Refining a nanobody against a PIN-family toxin, one variant at a time

Target, a putative PIN-family toxin component from Thermococcus sp. (possibly one domain of it): MKVVLDTNVVLGALIKPNGLASLLVRALDRERLVNYTSEDALTELSLKVAILQENERLSPTWKKTLAHFIAASEIVSPLHRFEICRDADDDKWLEIAYEAKADFILTWDRIFWI
Starting nanobody, 125 residues: QVQLVESGGGSVQAGGSLRLSCAASGNTDDLDDMGWFRQGPGKEREGVASINLVLKRTYYTDSVKGRFTISQDNAKNTIYLQMNSLKPEDTAMYFCAGSDRFAPPPLLVGAYAYWGRGTQVTVSS

PIN-family toxins typically act by cutting RNA. The surface considered here is built from the target's helices. Its greasy part includes Leu42, Leu45, Leu47, Val49, Ala50, Leu66, Ala67 and Ile70, with Trp62 alongside; its polar and charged residues include Glu39, Thr43, Ser46, Gln53, Glu54 and Lys63. Binder residues are numbered straight along the chain, not by an antibody scheme.

In the starting model, the binder's first loop (CDR1) meets Lys63 through the backbone of Asp29 and a salt bridge from Asp32. In the second loop (CDR2), Val54 and Leu55 lie against greasy residues and Arg57 reaches Glu39. In the third (CDR3), Phe102 sits among Ser46, Val49, Ala50, Trp62 and Leu66. All structures here are models, and every verdict on binding is computed from how a structure predictor rates the interface, not measured. Each variant is compared with the incumbent, the best design so far.

The first variant carries R57K, in CDR2. Arg57 forms a salt bridge with the target's Glu39, hydrogen-bonds to Thr43 and lies against Leu42 and Thr43. The verdict on R57K is reduced binding, as predicted. The model finds no reliable placement for Lys57. Keeping the positive charge is evidently not enough, perhaps because lysine cannot match all of arginine's contacts. Arg57 stays.

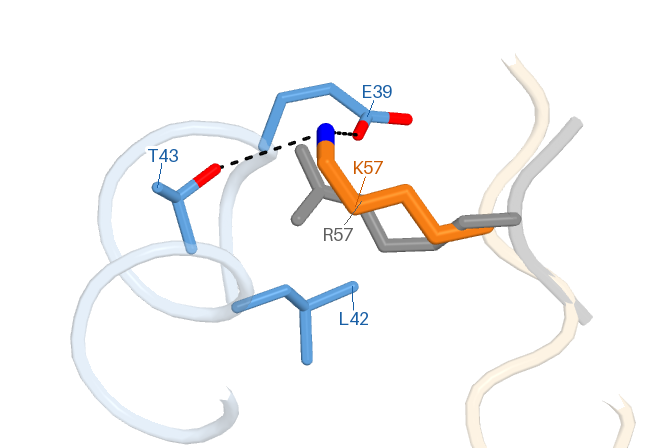
Close-up of R57K, with the old side chain in gray, the new one in orange and the target's Glu39, Leu42 and Thr43 in blue. The close-ups each come from a single predicted structure, whose polar contacts are dashed; the description keeps to bonds found in a majority of the models.

Next comes F102G, in CDR3. Phe102 packs against the target's Ser46, Val49, Ala50, Trp62 and Leu66, while its backbone hydrogen-bonds to Gln53. It seems that F102G, placed in the incumbent, is unfavorable to predicted binding. Gly102 has no dependable modelled position. The likely loss is the side chain itself, since glycine has none to fill the space. Phe102 is kept.

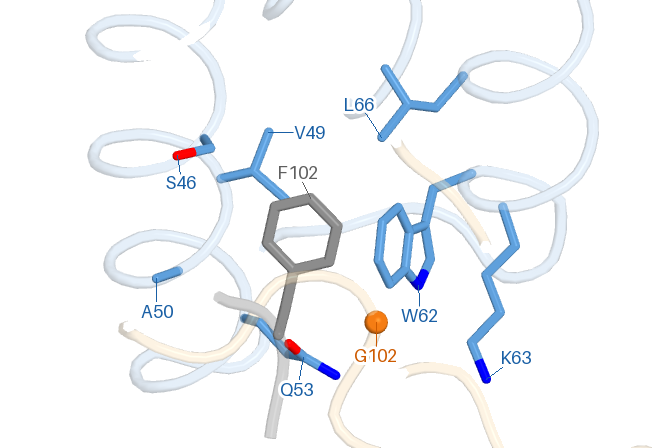
Close-up of F102G beside the target's Ser46, Val49, Ala50, Gln53, Trp62, Lys63 and Leu66.

F102V tests the same position with a small greasy side chain in place of the ring. The contacts at stake are again Ser46, Val49, Ala50, Trp62 and Leu66, plus the backbone bond to Gln53. Next to the incumbent, the F102V variant is predicted to bind the target worse. Val102 cannot be placed with confidence either. Valine is greasy but much smaller than phenylalanine, which probably leaves the pocket underfilled. The incumbent is unchanged.

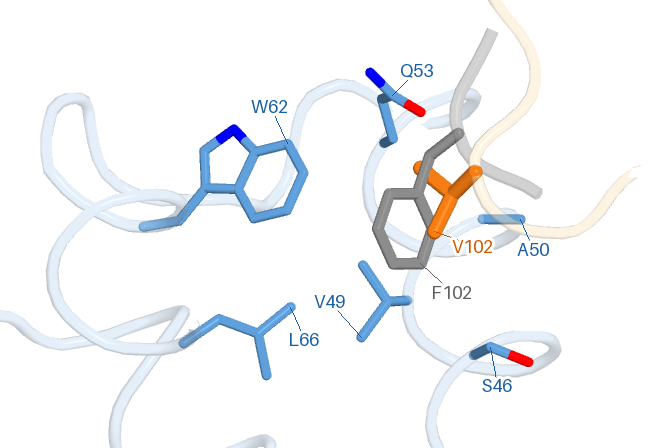
Close-up of F102V beside the target's Ser46, Val49, Ala50, Gln53, Trp62 and Leu66.

V54M/F102M changes two loops at once. Val54, in CDR2, rests on the target's Leu66; Phe102 has the contacts just described. With V54M/F102M in place, the binder is predicted to underperform the incumbent. Neither methionine gets a trustworthy position. Methionine is long and flexible and lacks an aromatic ring, which may suit position 102 poorly, but the pair cannot say which mutation does the harm. Both are dropped.

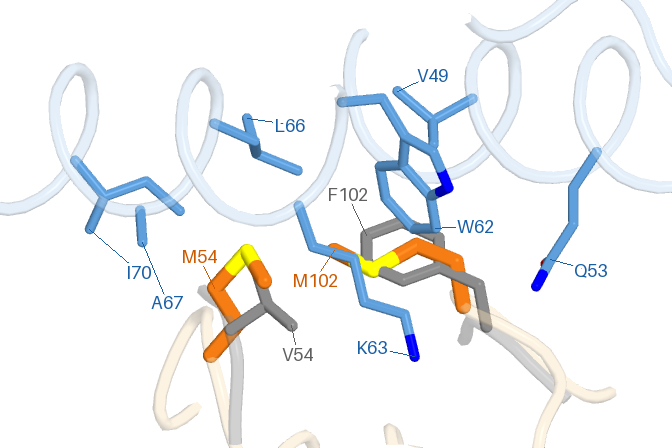
Close-up of V54M/F102M beside the target's Val49, Gln53, Trp62, Lys63, Leu66, Ala67 and Ile70.

L55M/R57D alters two neighbors in CDR2. Leu55 packs against the target's Ser46, Leu66 and Ile70, and Arg57 pairs with Glu39 while touching Leu42 and Thr43. L55M/R57D likely disfavors complex formation, according to the prediction. Both new side chains are left without a settled pose. Asp57 would put a negative charge where Arg57 had met the negative Glu39, a plausible source of repulsion, though L55M may contribute. Leu55 and Arg57 remain.

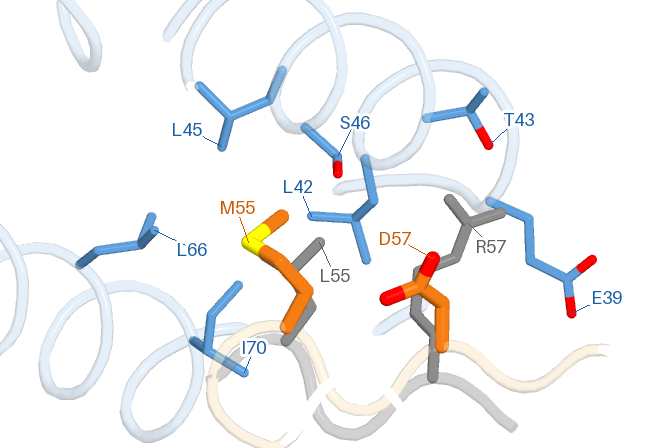
Close-up of L55M/R57D beside the target's Glu39, Leu42, Thr43, Leu45, Ser46, Leu66 and Ile70.

D30T/R57W joins a CDR1 mutation to one in CDR2. Asp30 makes only marginal contact with the target's Lys63, whereas Arg57 holds Glu39, Leu42 and Thr43. The verdict on D30T/R57W is reduced binding, again a prediction. The new contacts are unresolved. Tryptophan is bulky and cannot replace arginine's charge, so it may fit badly at 57, but D30T is not tested apart from it. Neither mutation is kept.

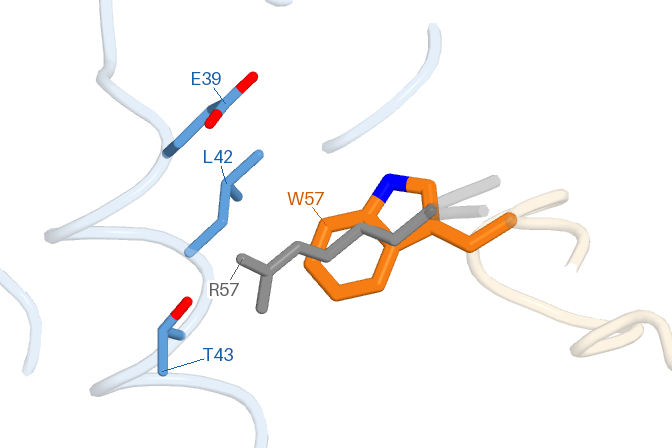
Close-up of R57W, from the D30T/R57W variant, beside the target's Glu39, Leu42 and Thr43.

R57L replaces the same arginine with a medium-sized greasy side chain. It gives up the salt bridge to the target's Glu39 and the hydrogen bond to Thr43. It seems that R57L, placed in the incumbent, is favorable to predicted binding. Leu57 packs against Glu39 and Leu42. The gain is probably greasy contact with Leu42, without a charge to accommodate beside it. R57L is carried forward, and this variant becomes the incumbent.

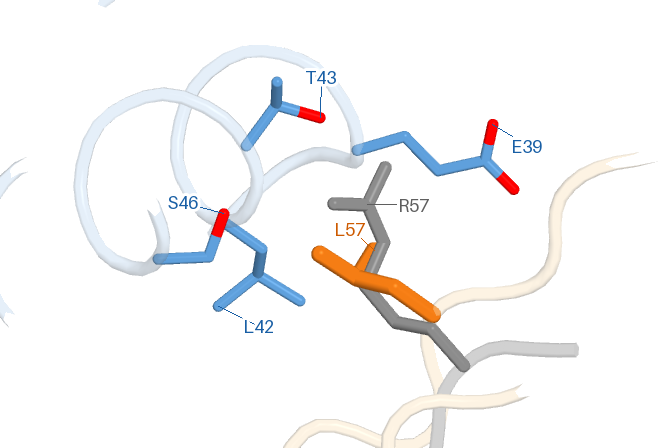
Close-up of R57L beside the target's Glu39, Leu42, Thr43 and Ser46.

A103L enlarges a small CDR3 residue next to Phe102. Ala103 lies against the target's Ser46. Next to the incumbent, the A103L variant is predicted to bind the target far worse. Leu103 has no clear resting place in the model. The added bulk may not fit so close to the target, although the contacts do not show where it would clash. Ala103 stays.

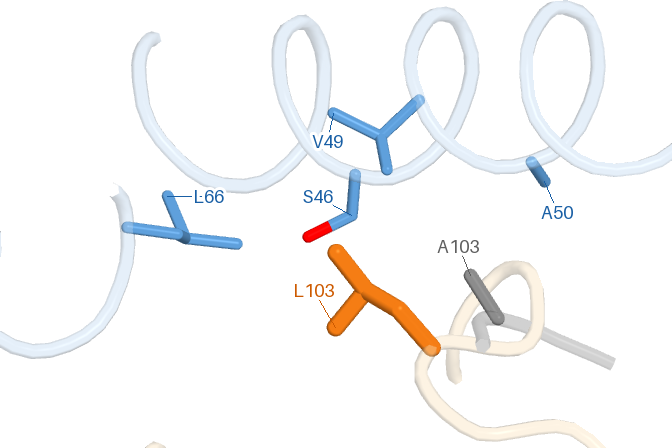
Close-up of A103L beside the target's Ser46, Val49, Ala50 and Leu66.

D29V/F102Y touches CDR1 and CDR3. Asp29 hydrogen-bonds to the target's Lys63 through its backbone; Phe102 now packs against Ser46, Val49, Trp62 and Leu66 and keeps its backbone bond to Gln53. With D29V/F102Y in place, the binder is predicted to underperform the incumbent by a wide margin. Neither replacement is confidently placed. Tyrosine keeps the ring but adds a polar hydroxyl, which may be unwelcome among greasy neighbors; D29V could also be to blame. Both are rejected.

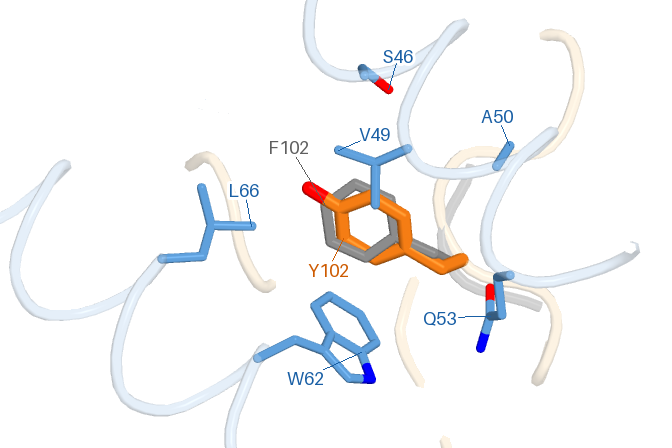
Close-up of F102Y, from the D29V/F102Y variant, beside the target's Ser46, Val49, Ala50, Gln53, Trp62 and Leu66.

L55I swaps one greasy CDR2 side chain for another of equal size but different shape. Leu55 touches the target's Ser46, Leu66 and Ile70. L55I likely favors complex formation, by the model's reckoning. Ile55 keeps those three contacts and adds Leu42 and Leu45, while Leu57 gains Thr43 and Phe102 regains Ala50. The branched shape probably fits this greasy patch more fully. L55I joins R57L in the new incumbent.

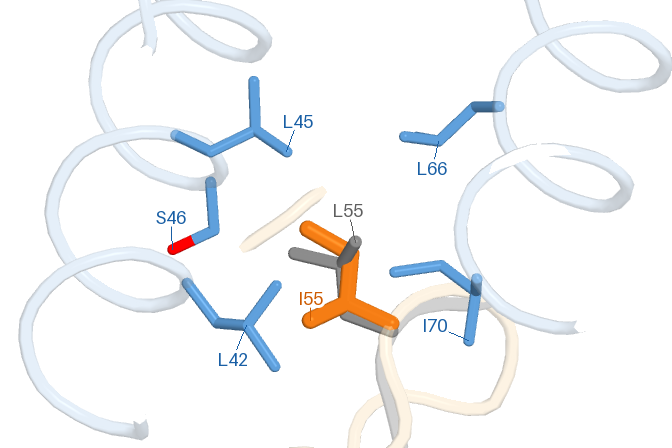
Close-up of L55I beside the target's Leu42, Leu45, Ser46, Leu66 and Ile70.

D29N/F102S returns to CDR1 and CDR3. Asp29 now only grazes the target's Lys63, while Phe102 packs against Ser46, Val49, Ala50, Trp62 and Leu66. The verdict on D29N/F102S is strongly reduced binding, as predicted. The replacements have no well-defined contacts. Serine is small and polar, a probable mismatch for Phe102's surroundings, though the effect of D29N is not isolated. The incumbent keeps Asp29 and Phe102.

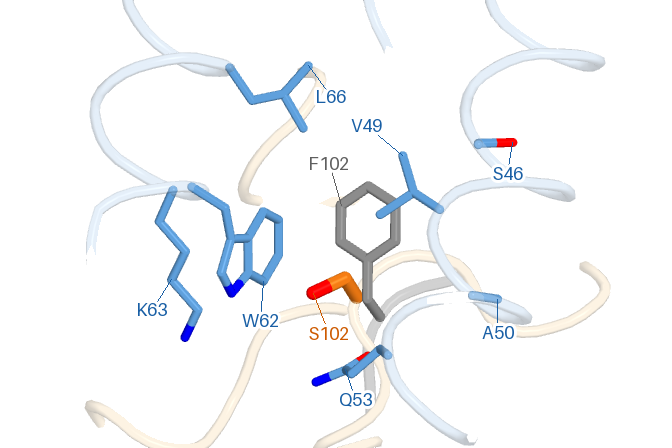
Close-up of F102S, from the D29N/F102S variant, beside the target's Ser46, Val49, Ala50, Gln53, Trp62, Lys63 and Leu66.

F102D puts a negative charge at that CDR3 position, in place of the ring that meets the target's Ser46, Val49, Ala50, Trp62 and Leu66. It seems that F102D, placed in the incumbent, is highly unfavorable to predicted binding. The model offers no firm position for Asp102. A charged side chain likely pays a price for being buried among greasy residues. Phe102 holds its place.

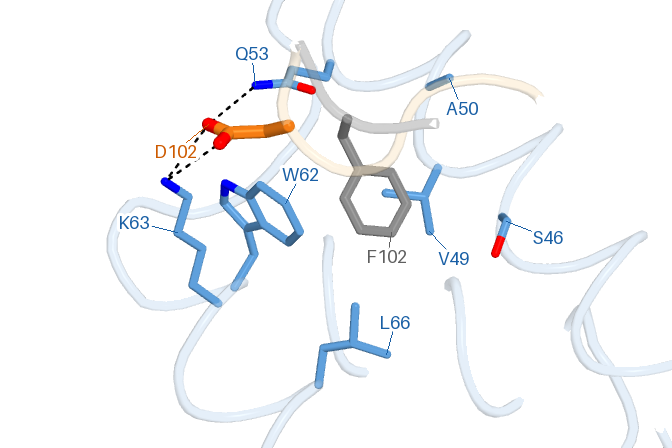
Close-up of F102D beside the target's Ser46, Val49, Ala50, Gln53, Trp62, Lys63 and Leu66.

I55W brings a large aromatic side chain to CDR2. Ile55 packs against the target's Leu42, Leu45, Ser46, Leu66 and Ile70. Next to the incumbent, the I55W variant is predicted to bind the target far worse. Trp55 is not placed reliably. Tryptophan is greasy enough, so its size is the likelier problem where isoleucine already fits closely. Ile55 is retained.

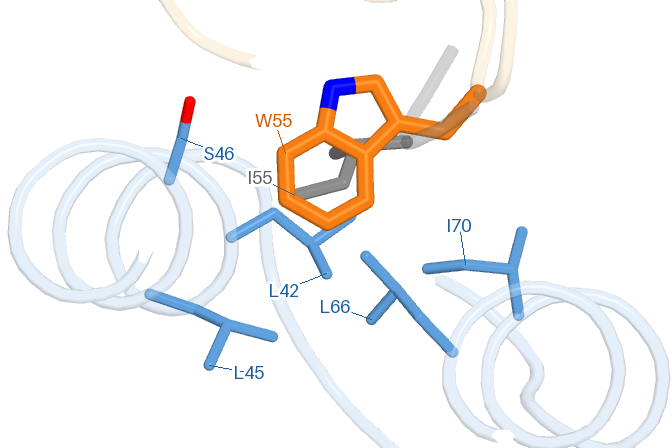
Close-up of I55W beside the target's Leu42, Leu45, Ser46, Leu66 and Ile70.

D29S/F102I pairs a small polar residue in CDR1 with a branched greasy one in CDR3. Asp29 barely reaches the target's Lys63; Phe102 keeps its packing and its backbone bond to Gln53. With D29S/F102I in place, the binder is predicted to fall far short of the incumbent. Both side chains lack a convincing pose. Isoleucine is greasy but has no flat ring, which may matter at 102, though D29S clouds the comparison. Neither is adopted.

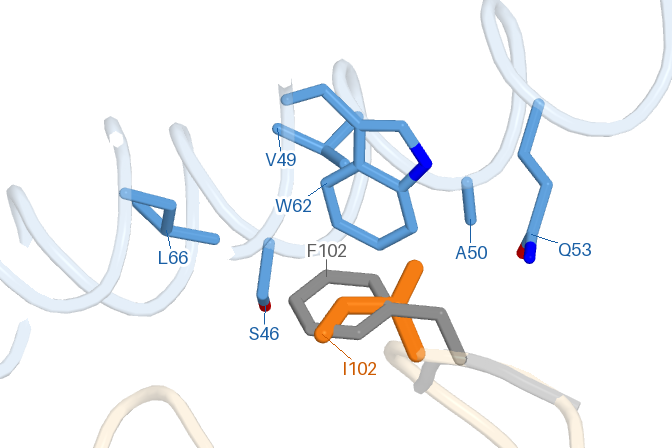
Close-up of F102I, from the D29S/F102I variant, beside the target's Ser46, Val49, Ala50, Gln53, Trp62 and Leu66.

V54I/P104I places isoleucine in both CDR2 and CDR3. Val54 packs against the target's Lys63 and Leu66, while Pro104 has no steady contact. V54I/P104I likely favors complex formation strongly, in the model's estimate. Ile54 adds Trp62 to its contacts, and Ile104 reaches Leu47 and Ala50. Asp32 also gains a hydrogen bond to Gln53, although Phe102 loses Leu66 and Ala103 loses Ser46. Extra greasy contact is the probable reason, but the two mutations are not separated. Both are carried forward with R57L and L55I.

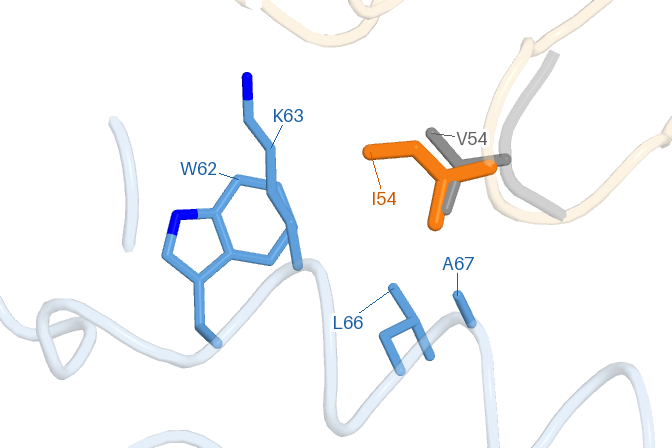
Close-up of V54I, from the V54I/P104I variant, beside the target's Trp62, Lys63, Leu66 and Ala67.

D32P/F102N alters CDR1 and CDR3. Asp32 forms a salt bridge with the target's Lys63 and a hydrogen bond to Gln53; Phe102 packs against Ser46, Val49 and Trp62. The verdict on D32P/F102N is severely reduced binding, as predicted. Neither new residue is modelled with confidence. Proline cannot supply aspartate's charge, and asparagine is polar where phenylalanine was greasy; either could be responsible. The incumbent is unchanged.

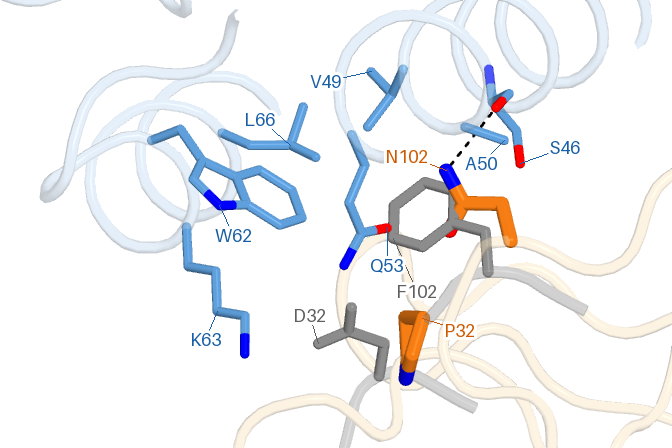
Close-up of D32P/F102N beside the target's Ser46, Val49, Ala50, Gln53, Trp62, Lys63 and Leu66.

L57Y/R101K changes CDR2 and CDR3. Leu57 packs against the target's Leu42 and Thr43, and Arg101 has slight contact with Gln53 and Glu54. It seems that L57Y/R101K, placed in the incumbent, is highly unfavorable to predicted binding. Here the new contacts are clear: Tyr57 touches Glu39 and hydrogen-bonds to Thr43, and Lys101 forms a salt bridge with Glu54. Losing the greasy contact with Leu42 may hurt, but the contacts do not fully explain so large a drop. Both mutations are set aside.

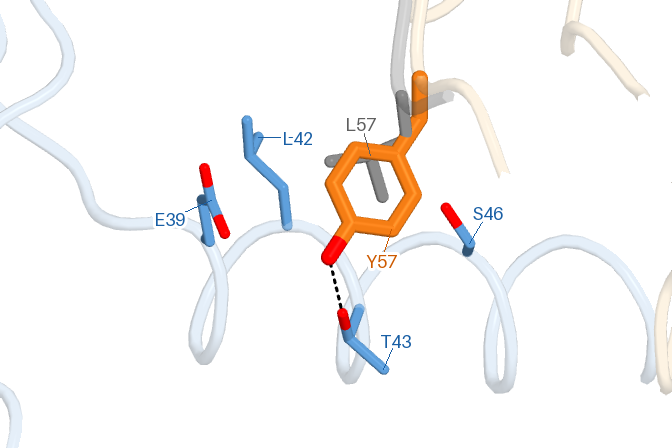
Close-up of L57Y, from the L57Y/R101K variant, beside the target's Glu39, Leu42, Thr43 and Ser46.

The overall best is therefore the incumbent carrying V54I, L55I, R57L and P104I, predicted to bind far better than the starting nanobody.

Final nanobody: QVQLVESGGGSVQAGGSLRLSCAASGNTDDLDDMGWFRQGPGKEREGVASINLIIKLTYYTDSVKGRFTISQDNAKNTIYLQMNSLKPEDTAMYFCAGSDRFAIPPLLVGAYAYWGRGTQVTVSS

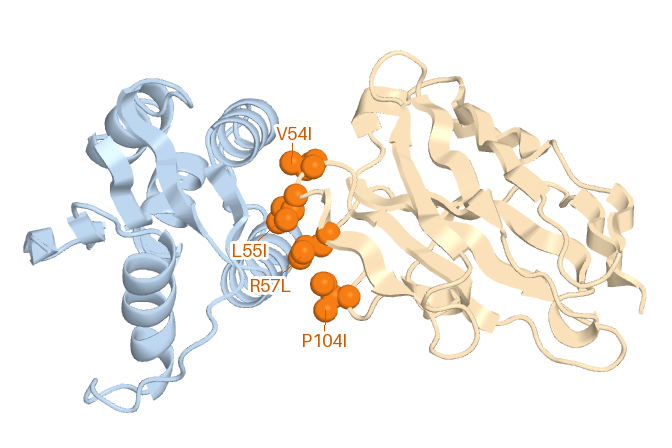
The whole final complex, with the target in pale blue, the binder in pale orange and the side chains that differ from the start as orange spheres.

What the predictions favor for this target is a greasy, closely fitted contact with a few polar anchors at its edge. Position 102 calls for phenylalanine: every replacement tried there fares worse, whether smaller, polar, charged or merely lacking the ring. Glycine, valine and aspartate show this on their own; the others came with second mutations. Position 55 favors isoleucine over leucine, while tryptophan appears too large. Position 57 favors leucine over arginine, and lysine does no better than arginine; aspartate, tryptophan and tyrosine also did poorly there, but only in pairs.

Isoleucine at 54 and 104 is favored as a pair, with the share of each unknown. Asp32 is worth keeping for its modelled contacts with the target's Lys63 and Gln53, though its only replacement came alongside the loss of Phe102. Ala103 is best left small, judging by the one larger residue tried. Above all, the predictions advise against putting polar or charged groups in place of Phe102, and against assuming that a new salt bridge or hydrogen bond will make up for a poorer fit elsewhere.